Student: What is the target?

Tutor: A transcriptional regulator of the BlaI/MecI/CopY family, from a Spirochaetota bacterium. The sequence may represent just one domain.

Student: And where is the site? Here are the sequences.

Target: MSRKLLNDLSKRERQIMNIVYRMRNASAKEIQEKIPDPPGYSTIRKLLNILENKGFLKHIKIGLKYIYSPTISRKKAMRSALRQLLETYFDNSIEDAVSALIELKSGDLSDREFNNLISHIEKTRESEEL

Starting minibinder: DPYVNLEEIFEIVDRLSRRRGLSPELRAAVLVLVLLYRRRQGRPFTRAEVEEATDILIDVIEEEEAAQ

Co-folded model of the target and the binder:
Amino acid sequence: MSRKLLNDLSKRERQIMNIVYRMRNASAKEIQEKIPDPPGYSTIRKLLNILENKGFLKHIKIGLKYIYSPTISRKKAMRSALRQLLETYFDNSIEDAVSALIELKSGDLSDREFNNLISHIEKTRESEEL
Amino acid sequence: DPYVNLEEIFEIVDRLSRRRGLSPELRAAVLVLVLLYRRRQGRPFTRAEVEEATDILIDVIEEEEAAQ
Repeated sequence: MSRKLLNDLSKRERQIMNIVYRMRNASAKEIQEKIPDPPGYSTIRKLLNILENKGFLKHIKIGLKYIYSPTISRKKAMRSALRQLLETYFDNSIEDAVSALIELKSGDLSDREFNNLISHIEKTRESEEL
Repeated sequence: DPYVNLEEIFEIVDRLSRRRGLSPELRAAVLVLVLLYRRRQGRPFTRAEVEEATDILIDVIEEEEAAQ
């Protein structure tokens, strides 16, 4: 059974996971208080149930309240996500490198930021050609 | 911890990947992958987070090369 990676989560699911990792554990209310542009409480609880069913969260019950924590450590999750990105985009093929740059260009990078990235890559290649 | 801008990310990744002896092609790949990882996290990173992601990615690359 393949372990799911953080890269497979929706935007809201990632926001919740980032909050729970930062807090080490959290209630649904604490998550709602910290998530940007917070959705309603029932939506937060639904997302927590989805994340738990996907195996990314677990909970304990303290009184009437559920406290959520991650099932894997932050460092292990980061390593898995980075390995998947490496395997997806860099098997030493130029087509894969172009695909990675296209994804960065279509994201939140401004035209200036993208040009700075390209310039930096070119400088890196020129300084070490020998 | 303050968040780092793109120029600071270039500097951090270049310094760490040079220290680990990566070729220019691998140094560029590491930079792009760290930026892709940051993008998929949907939030800015601190210096420590960029350093951690960079070191972990280089470790993964070295483990793959050693397994050949």

Tutor: The site is mostly helical, with hydrophobic side chains bordered by charged ones. The binder's second helix lies against target residues such as Leu85, Phe90 and Leu104, flanked by its first and third helices. Every structure and binding outcome here is a computer prediction, not a measurement.

Student: Is the binder variant with R40Q and E52R predicted to bind more strongly or more weakly than the starting design?

Tutor: Neither, it is about on par. In the second helix, Arg40 forms a salt bridge with the target's Glu103, hydrogen bonds to Tyr89 and Arg14, and touches Leu85, whereas Gln40 only rests against Arg14. In the third, Arg52 trades a salt bridge with the target's Arg74 for a like-charge encounter. The contacts don't explain why these losses cost so little. The starting design remains the current lead.

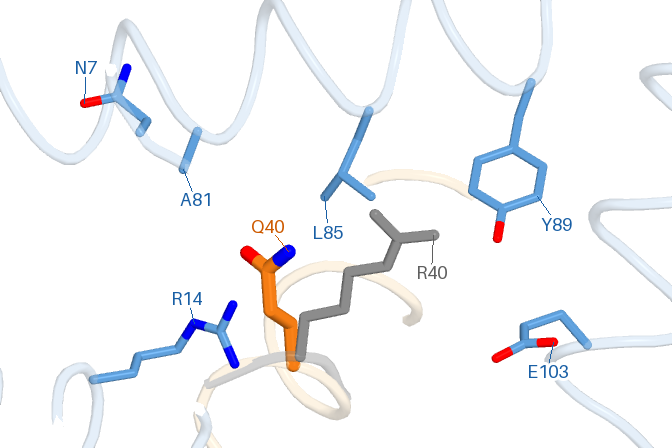
R40Q, with the old side chain in gray, the new one in orange and target residues, including Arg14, Tyr89 and Glu103, in blue. In every panel, a dashed line is a polar contact in that particular model; some don't hold up in repeat predictions, and the text doesn't count them.

Student: What is the expected outcome of F10L with V60W?

Tutor: Binding is likely much impaired. Phe10, in the first helix, lies across the target's Asn116, Leu117 and His120, but the smaller leucine reaches only His120. In the third helix, Trp60 keeps the target's Arg83 and swaps Arg79 for Leu86. Lost coverage, awkward bulk or both could be responsible.

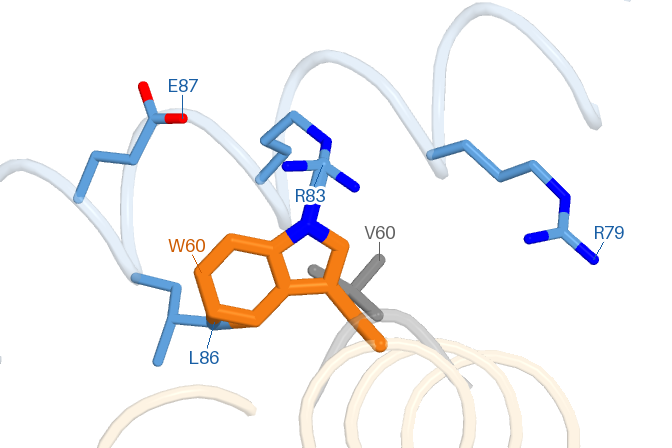
V60W beside the target's Arg79, Arg83, Leu86 and Glu87.

Student: True or false: A29M would boost affinity.

Tutor: True, predicted affinity goes up. Ala29, in the second helix, touches only the target's Phe90, and methionine extends to Leu86 as well. Its flexible, nonpolar chain probably fills space that alanine leaves open on this hydrophobic patch. This variant becomes the current lead.

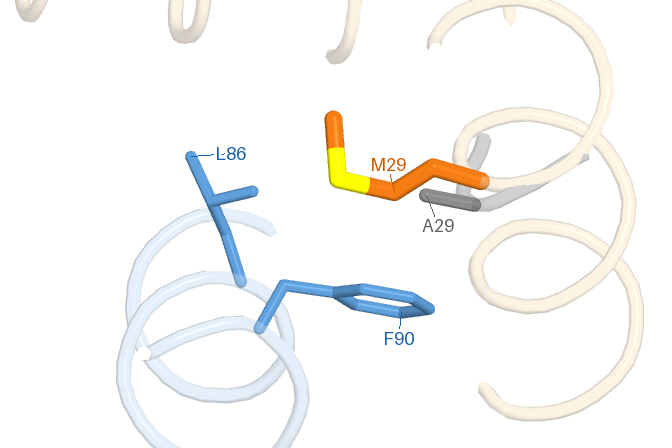
A29M with the target's Leu86 and Phe90.

Student: Which way do F10D and R40E together shift affinity?

Tutor: Downward; it likely drops. Asp10 hydrogen bonds to the target's His120 but gives up Asn116 and Leu117. Glu40 retains only Leu85, and puts an acid where arginine paired with the target's Glu103. Carboxylates plausibly suit neither spot, though their effects can't be separated.

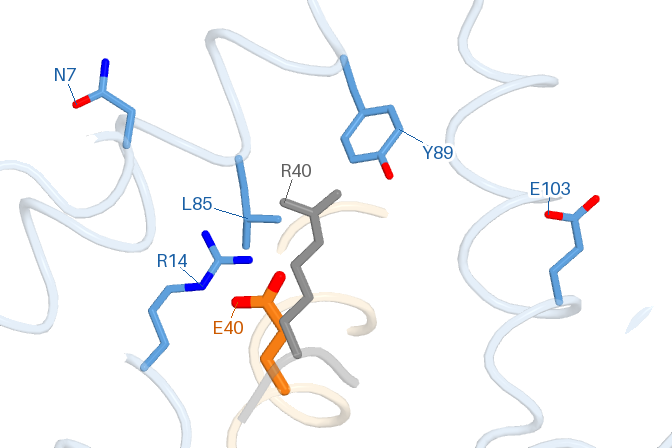
R40E amid the target's Arg14, Leu85, Tyr89 and Glu103.

Student: Does E63D reduce affinity?

Tutor: No, the prediction leaves it about as is. Glu63, in the third helix, forms salt bridges with the target's Arg79 and Arg83. The shorter aspartate holds only Arg79, which suggests that keeping the charge is enough here. The current lead stays.

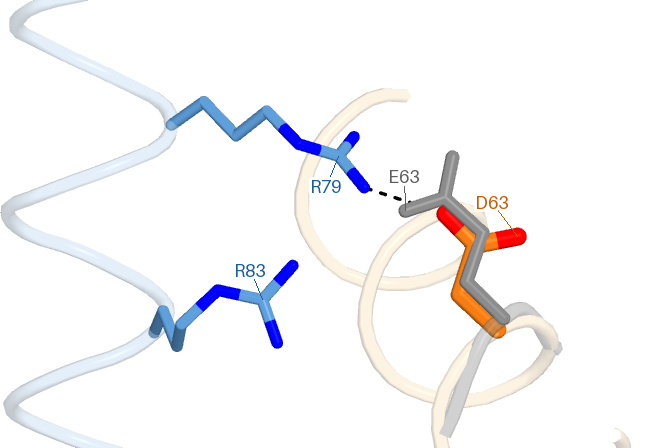
E63D facing the target's Arg79 and Arg83.

Student: Does L6M with E7D make a stronger or weaker binder?

Tutor: Neither, it is predicted to roughly match the current lead. Both sit in the first helix. Met6 meets the target's Leu109 and Glu113 just as leucine does. Glu7 only grazes the target's Asn116, so little is lost when Asp7 has no lasting partner.

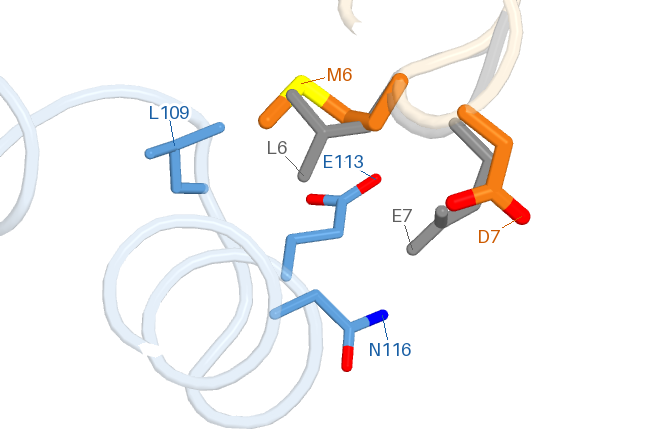
L6M and E7D near the target's Leu109, Glu113 and Asn116.

Student: What should I expect from R40Q with R43M?

Tutor: Likely improved binding. Gln40 again gives up arginine's contacts and leans on the target's Arg14. In the following loop, Arg43 has no consistent partner, while Met43 settles against the target's Gln15, Asn18, Ile19 and Pro36. The binder also gains hydrogen bonds from Tyr3 to Arg22 and from the Gly42 backbone to Gln15. The new methionine packing is an appealing explanation, but neither mutation is tested alone. Both enter the current lead.

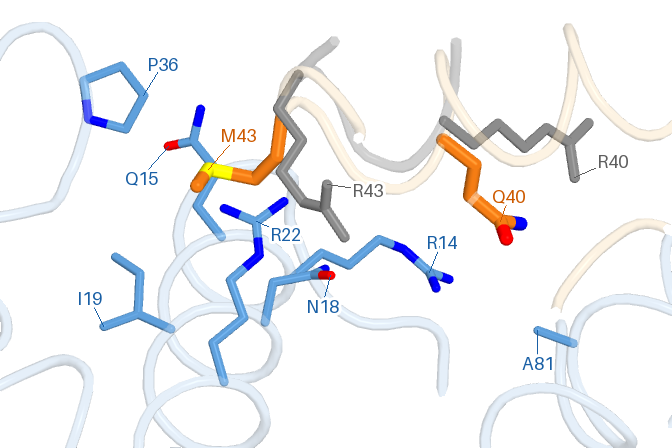
R40Q and R43M with the target's Arg14, Gln15, Asn18, Ile19 and Pro36.

Student: True or false: E49K with E63K would raise affinity.

Tutor: False; predicted affinity falls sharply. Glu49, in the third helix, forms salt bridges with the target's Arg22 and Arg74, and Glu63 does so with Arg79 and Arg83. Lys49 merely touches Met78, and Lys63 finds no steady partner. Presenting positive charges to this arginine-rich surface probably turns attraction into repulsion.

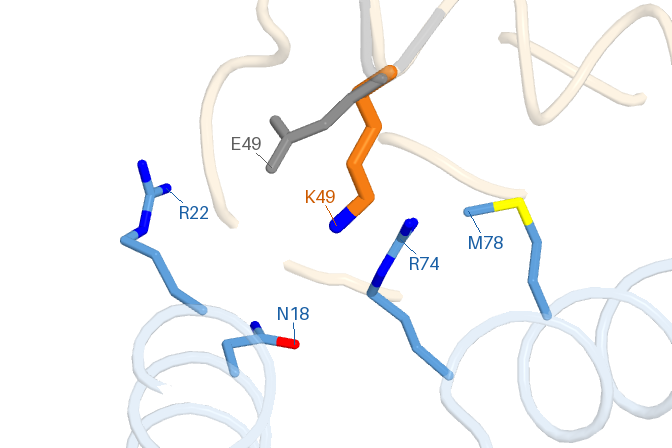
E49K near the target's Arg22, Arg74 and Met78.

Student: In which direction does V60L move affinity?

Tutor: Downward, in the model. Leucine keeps valine's contacts with the target's Arg79 and Arg83 and adds Leu82. Elsewhere, though, the binder's Met29 leaves Leu86 and Phe90 for Ile94, and Ala28 leaves Ile121 for Arg125. The larger side chain seems to shift how the second helix sits, so an added local contact need not mean a better fit.

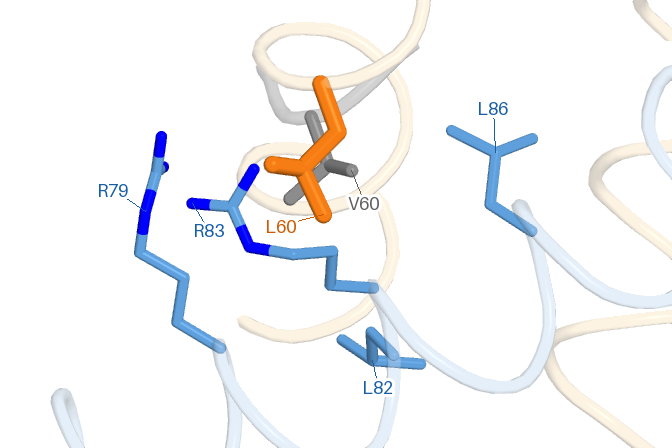
V60L among the target's Arg79, Leu82, Arg83 and Leu86.

Student: Does E25S lower affinity?

Tutor: No, it is predicted to stay about the same. Glu25, early in the second helix, only brushes the target's Arg125, and serine hydrogen bonds to it. Such a bond at the edge may gain little over bonding to water. The mutation is not kept.

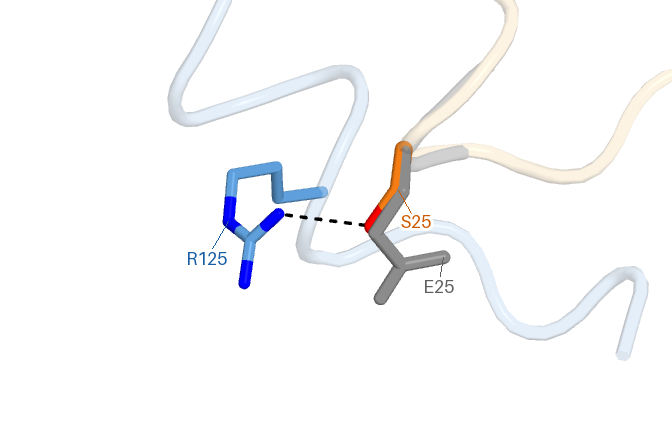
E25S next to the target's Arg125.

Student: Is the variant with R38K and E49Q stronger or weaker than the current lead?

Tutor: Much weaker, by prediction. Arg38, in the second helix, skims the target's Asp108 and Leu109, and lysine loses even that. Gln49 resembles glutamate in shape but lacks its charge, so the salt bridges to the target's Arg22 and Arg74 disappear. The binder's Met43 also loses Pro36. The missing charge is a plausible cause, though R38K may contribute.

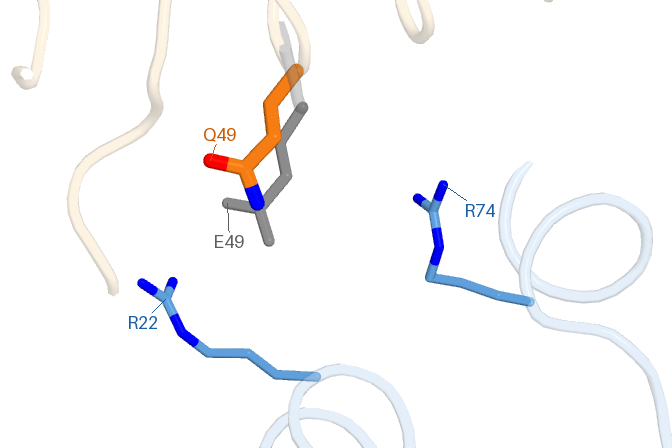
E49Q with the target's Arg22 and Arg74.

Student: What is the outlook for F10Y with Y37L?

Tutor: Binding is likely impaired. Tyr10 keeps the target's Leu117 and His120 but not Asn116. Tyr37, in the second helix, spans the target's Met78, Ala81, Leu82 and Leu85, and leucine misses Ala81. It may fill this hydrophobic surface less well than a ring does, but this pair alone can't assign the blame.

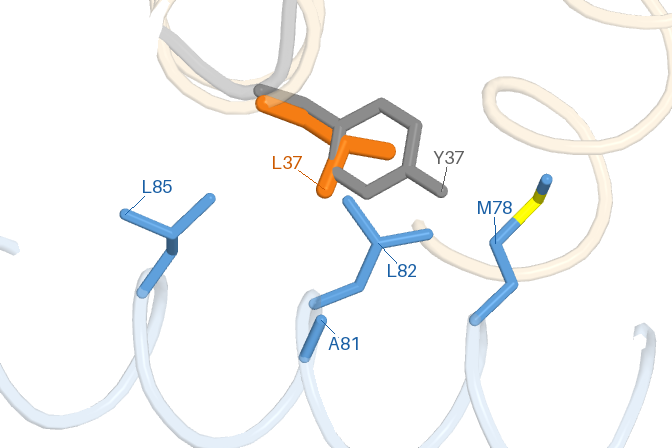
Y37L against the target's Met78, Ala81, Leu82 and Leu85.

Student: True or false: L6V would increase affinity.

Tutor: False; computed affinity stays level. Valine still reaches the target's Leu109 and Glu113. Together with the earlier methionine, that suggests this position accepts nonpolar side chains of various sizes. The current lead keeps Leu6.

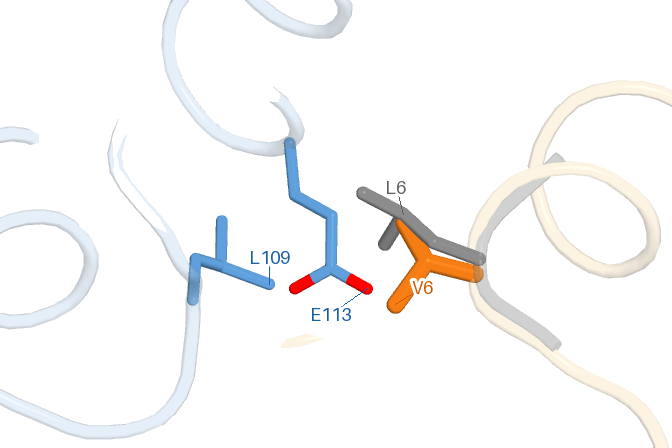
L6V beside the target's Leu109 and Glu113.

Student: Which way does affinity go with L35M and E49Q?

Tutor: It likely drops. Met35, in the second helix, retains leucine's contacts with the target's Leu104 and Leu117 and adds Leu109. Gln49 again loses the salt bridges to Arg22 and Arg74. Every variant that removes this acid does worse, which points toward its charge, although each carries another mutation too.

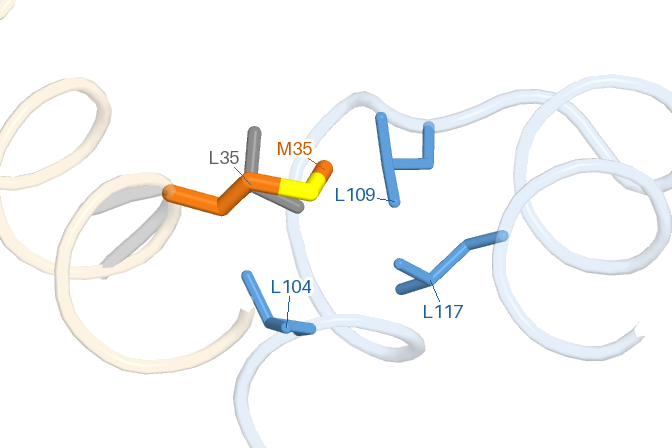
L35M with the target's Leu104, Leu109 and Leu117.

Student: Does A53Y reduce affinity?

Tutor: Yes, the predicted reduction is large. Ala53, in the third helix, lightly touches the target's Met78 and Leu82. Tyrosine presses against Met78 and hydrogen bonds to Arg74, but the binder's Tyr37 loses Met78 and its Tyr3 loses Arg22. The ring probably crowds a tight spot and displaces existing contacts.

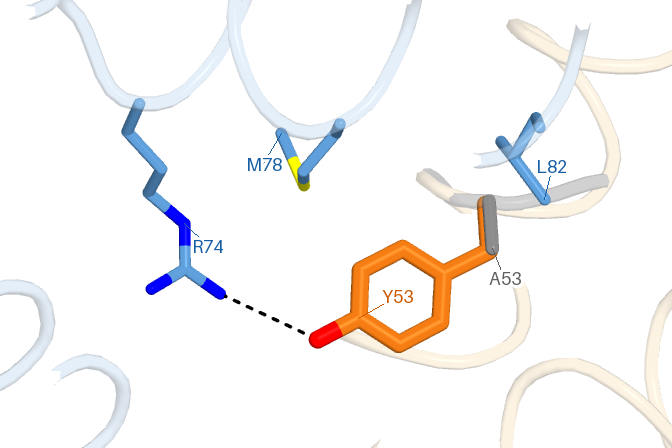
A53Y near the target's Arg74, Met78 and Leu82.

Student: Would Q41Y with G42H bind more strongly or more weakly?

Tutor: More strongly, according to the prediction. At the end of the second helix, Gln41 hydrogen bonds to the target's Asn18, whereas Tyr41 lies against Arg14 and Asn18 and makes a backbone hydrogen bond with Gln15. In the loop, His42 preserves glycine's backbone bond to Gln15 and adds packing against the target's Lys11. Flat rings can cover the nonpolar stems of arginine and lysine, which may explain the gain, though either mutation could be behind it. Both join the current lead.

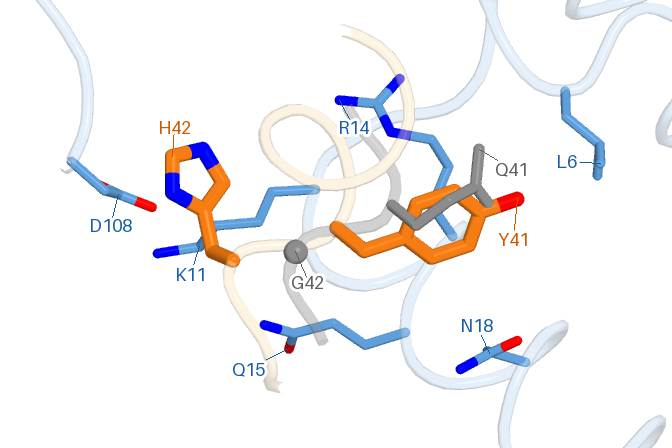
Q41Y and G42H with the target's Lys11, Arg14, Gln15 and Asn18.

Student: What is expected from F10Y with E52R?

Tutor: Binding likely comparable to the current lead. Tyr10 again keeps the target's Leu117 and His120. Arg52 loses the salt bridge and sits near the like-charged Arg74, yet packs against it and Met78, perhaps compensating. Neither is kept. The apparent tolerance of Tyr10 makes Y37L the likelier cause of the earlier drop, although the surrounding sequence differs.

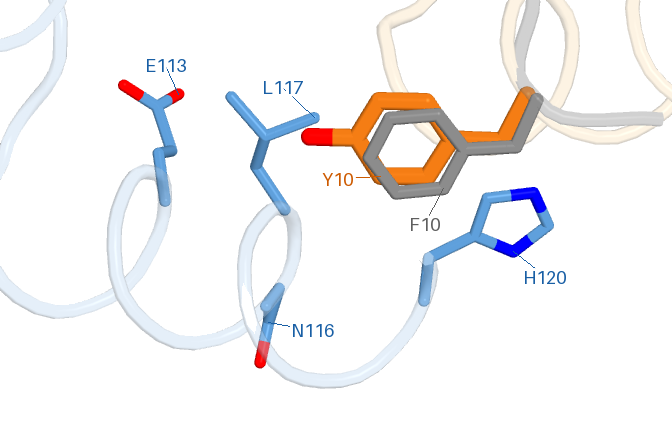
F10Y beside the target's Asn116, Leu117 and His120.

Student: Which design comes out best overall?

Tutor: The one carrying A29M, R40Q, Q41Y, G42H and R43M. It is predicted to bind far better than the starting design, and its interface is modelled with confidence.

Final minibinder: DPYVNLEEIFEIVDRLSRRRGLSPELRAMVLVLVLLYRRQYHMPFTRAEVEEATDILIDVIEEEEAAQ

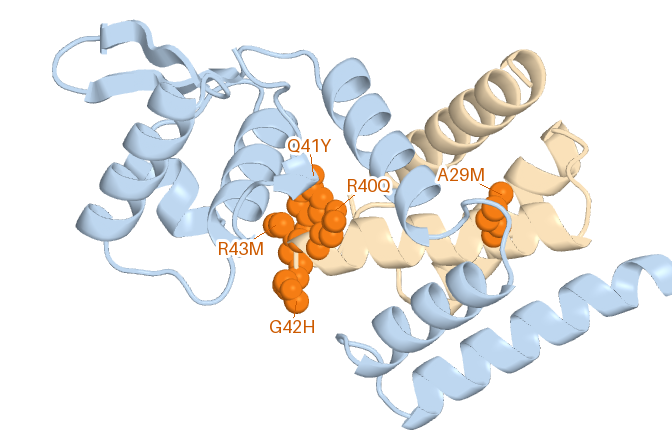
The whole final complex, with the target in pale blue, the binder in pale orange and the side chains that differ from the start as orange spheres.

Student: So what does this target want from a binder?

Tutor: The predictions favor a hydrophobic second helix, with methionine at 29 reaching the target's Leu86 and Phe90, and probably an aromatic ring at 37 over Met78 and Leu85. The binder's Val32, Leu33 and Leu36 line this core too, but are untested. In the first helix, position 10 seems best with phenylalanine or tyrosine against the target's Leu117 and His120.

Around the loop, they favor Gln40, rings at 41 and 42, and Met43, together covering the target's Lys11 to Asn18 region and Pro36. On the third helix, they favor acids facing the target's arginines, most consistently at 49 and probably at 63, with small side chains at 53 and 60. Binder positions 6, 7, 25 and 52 appear more forgiving.

What they argue against is bulk at 53 or 60, removing the acid at 49, lysines at 49 and 63 together, and probably smaller side chains in place of the rings at 10 and 37.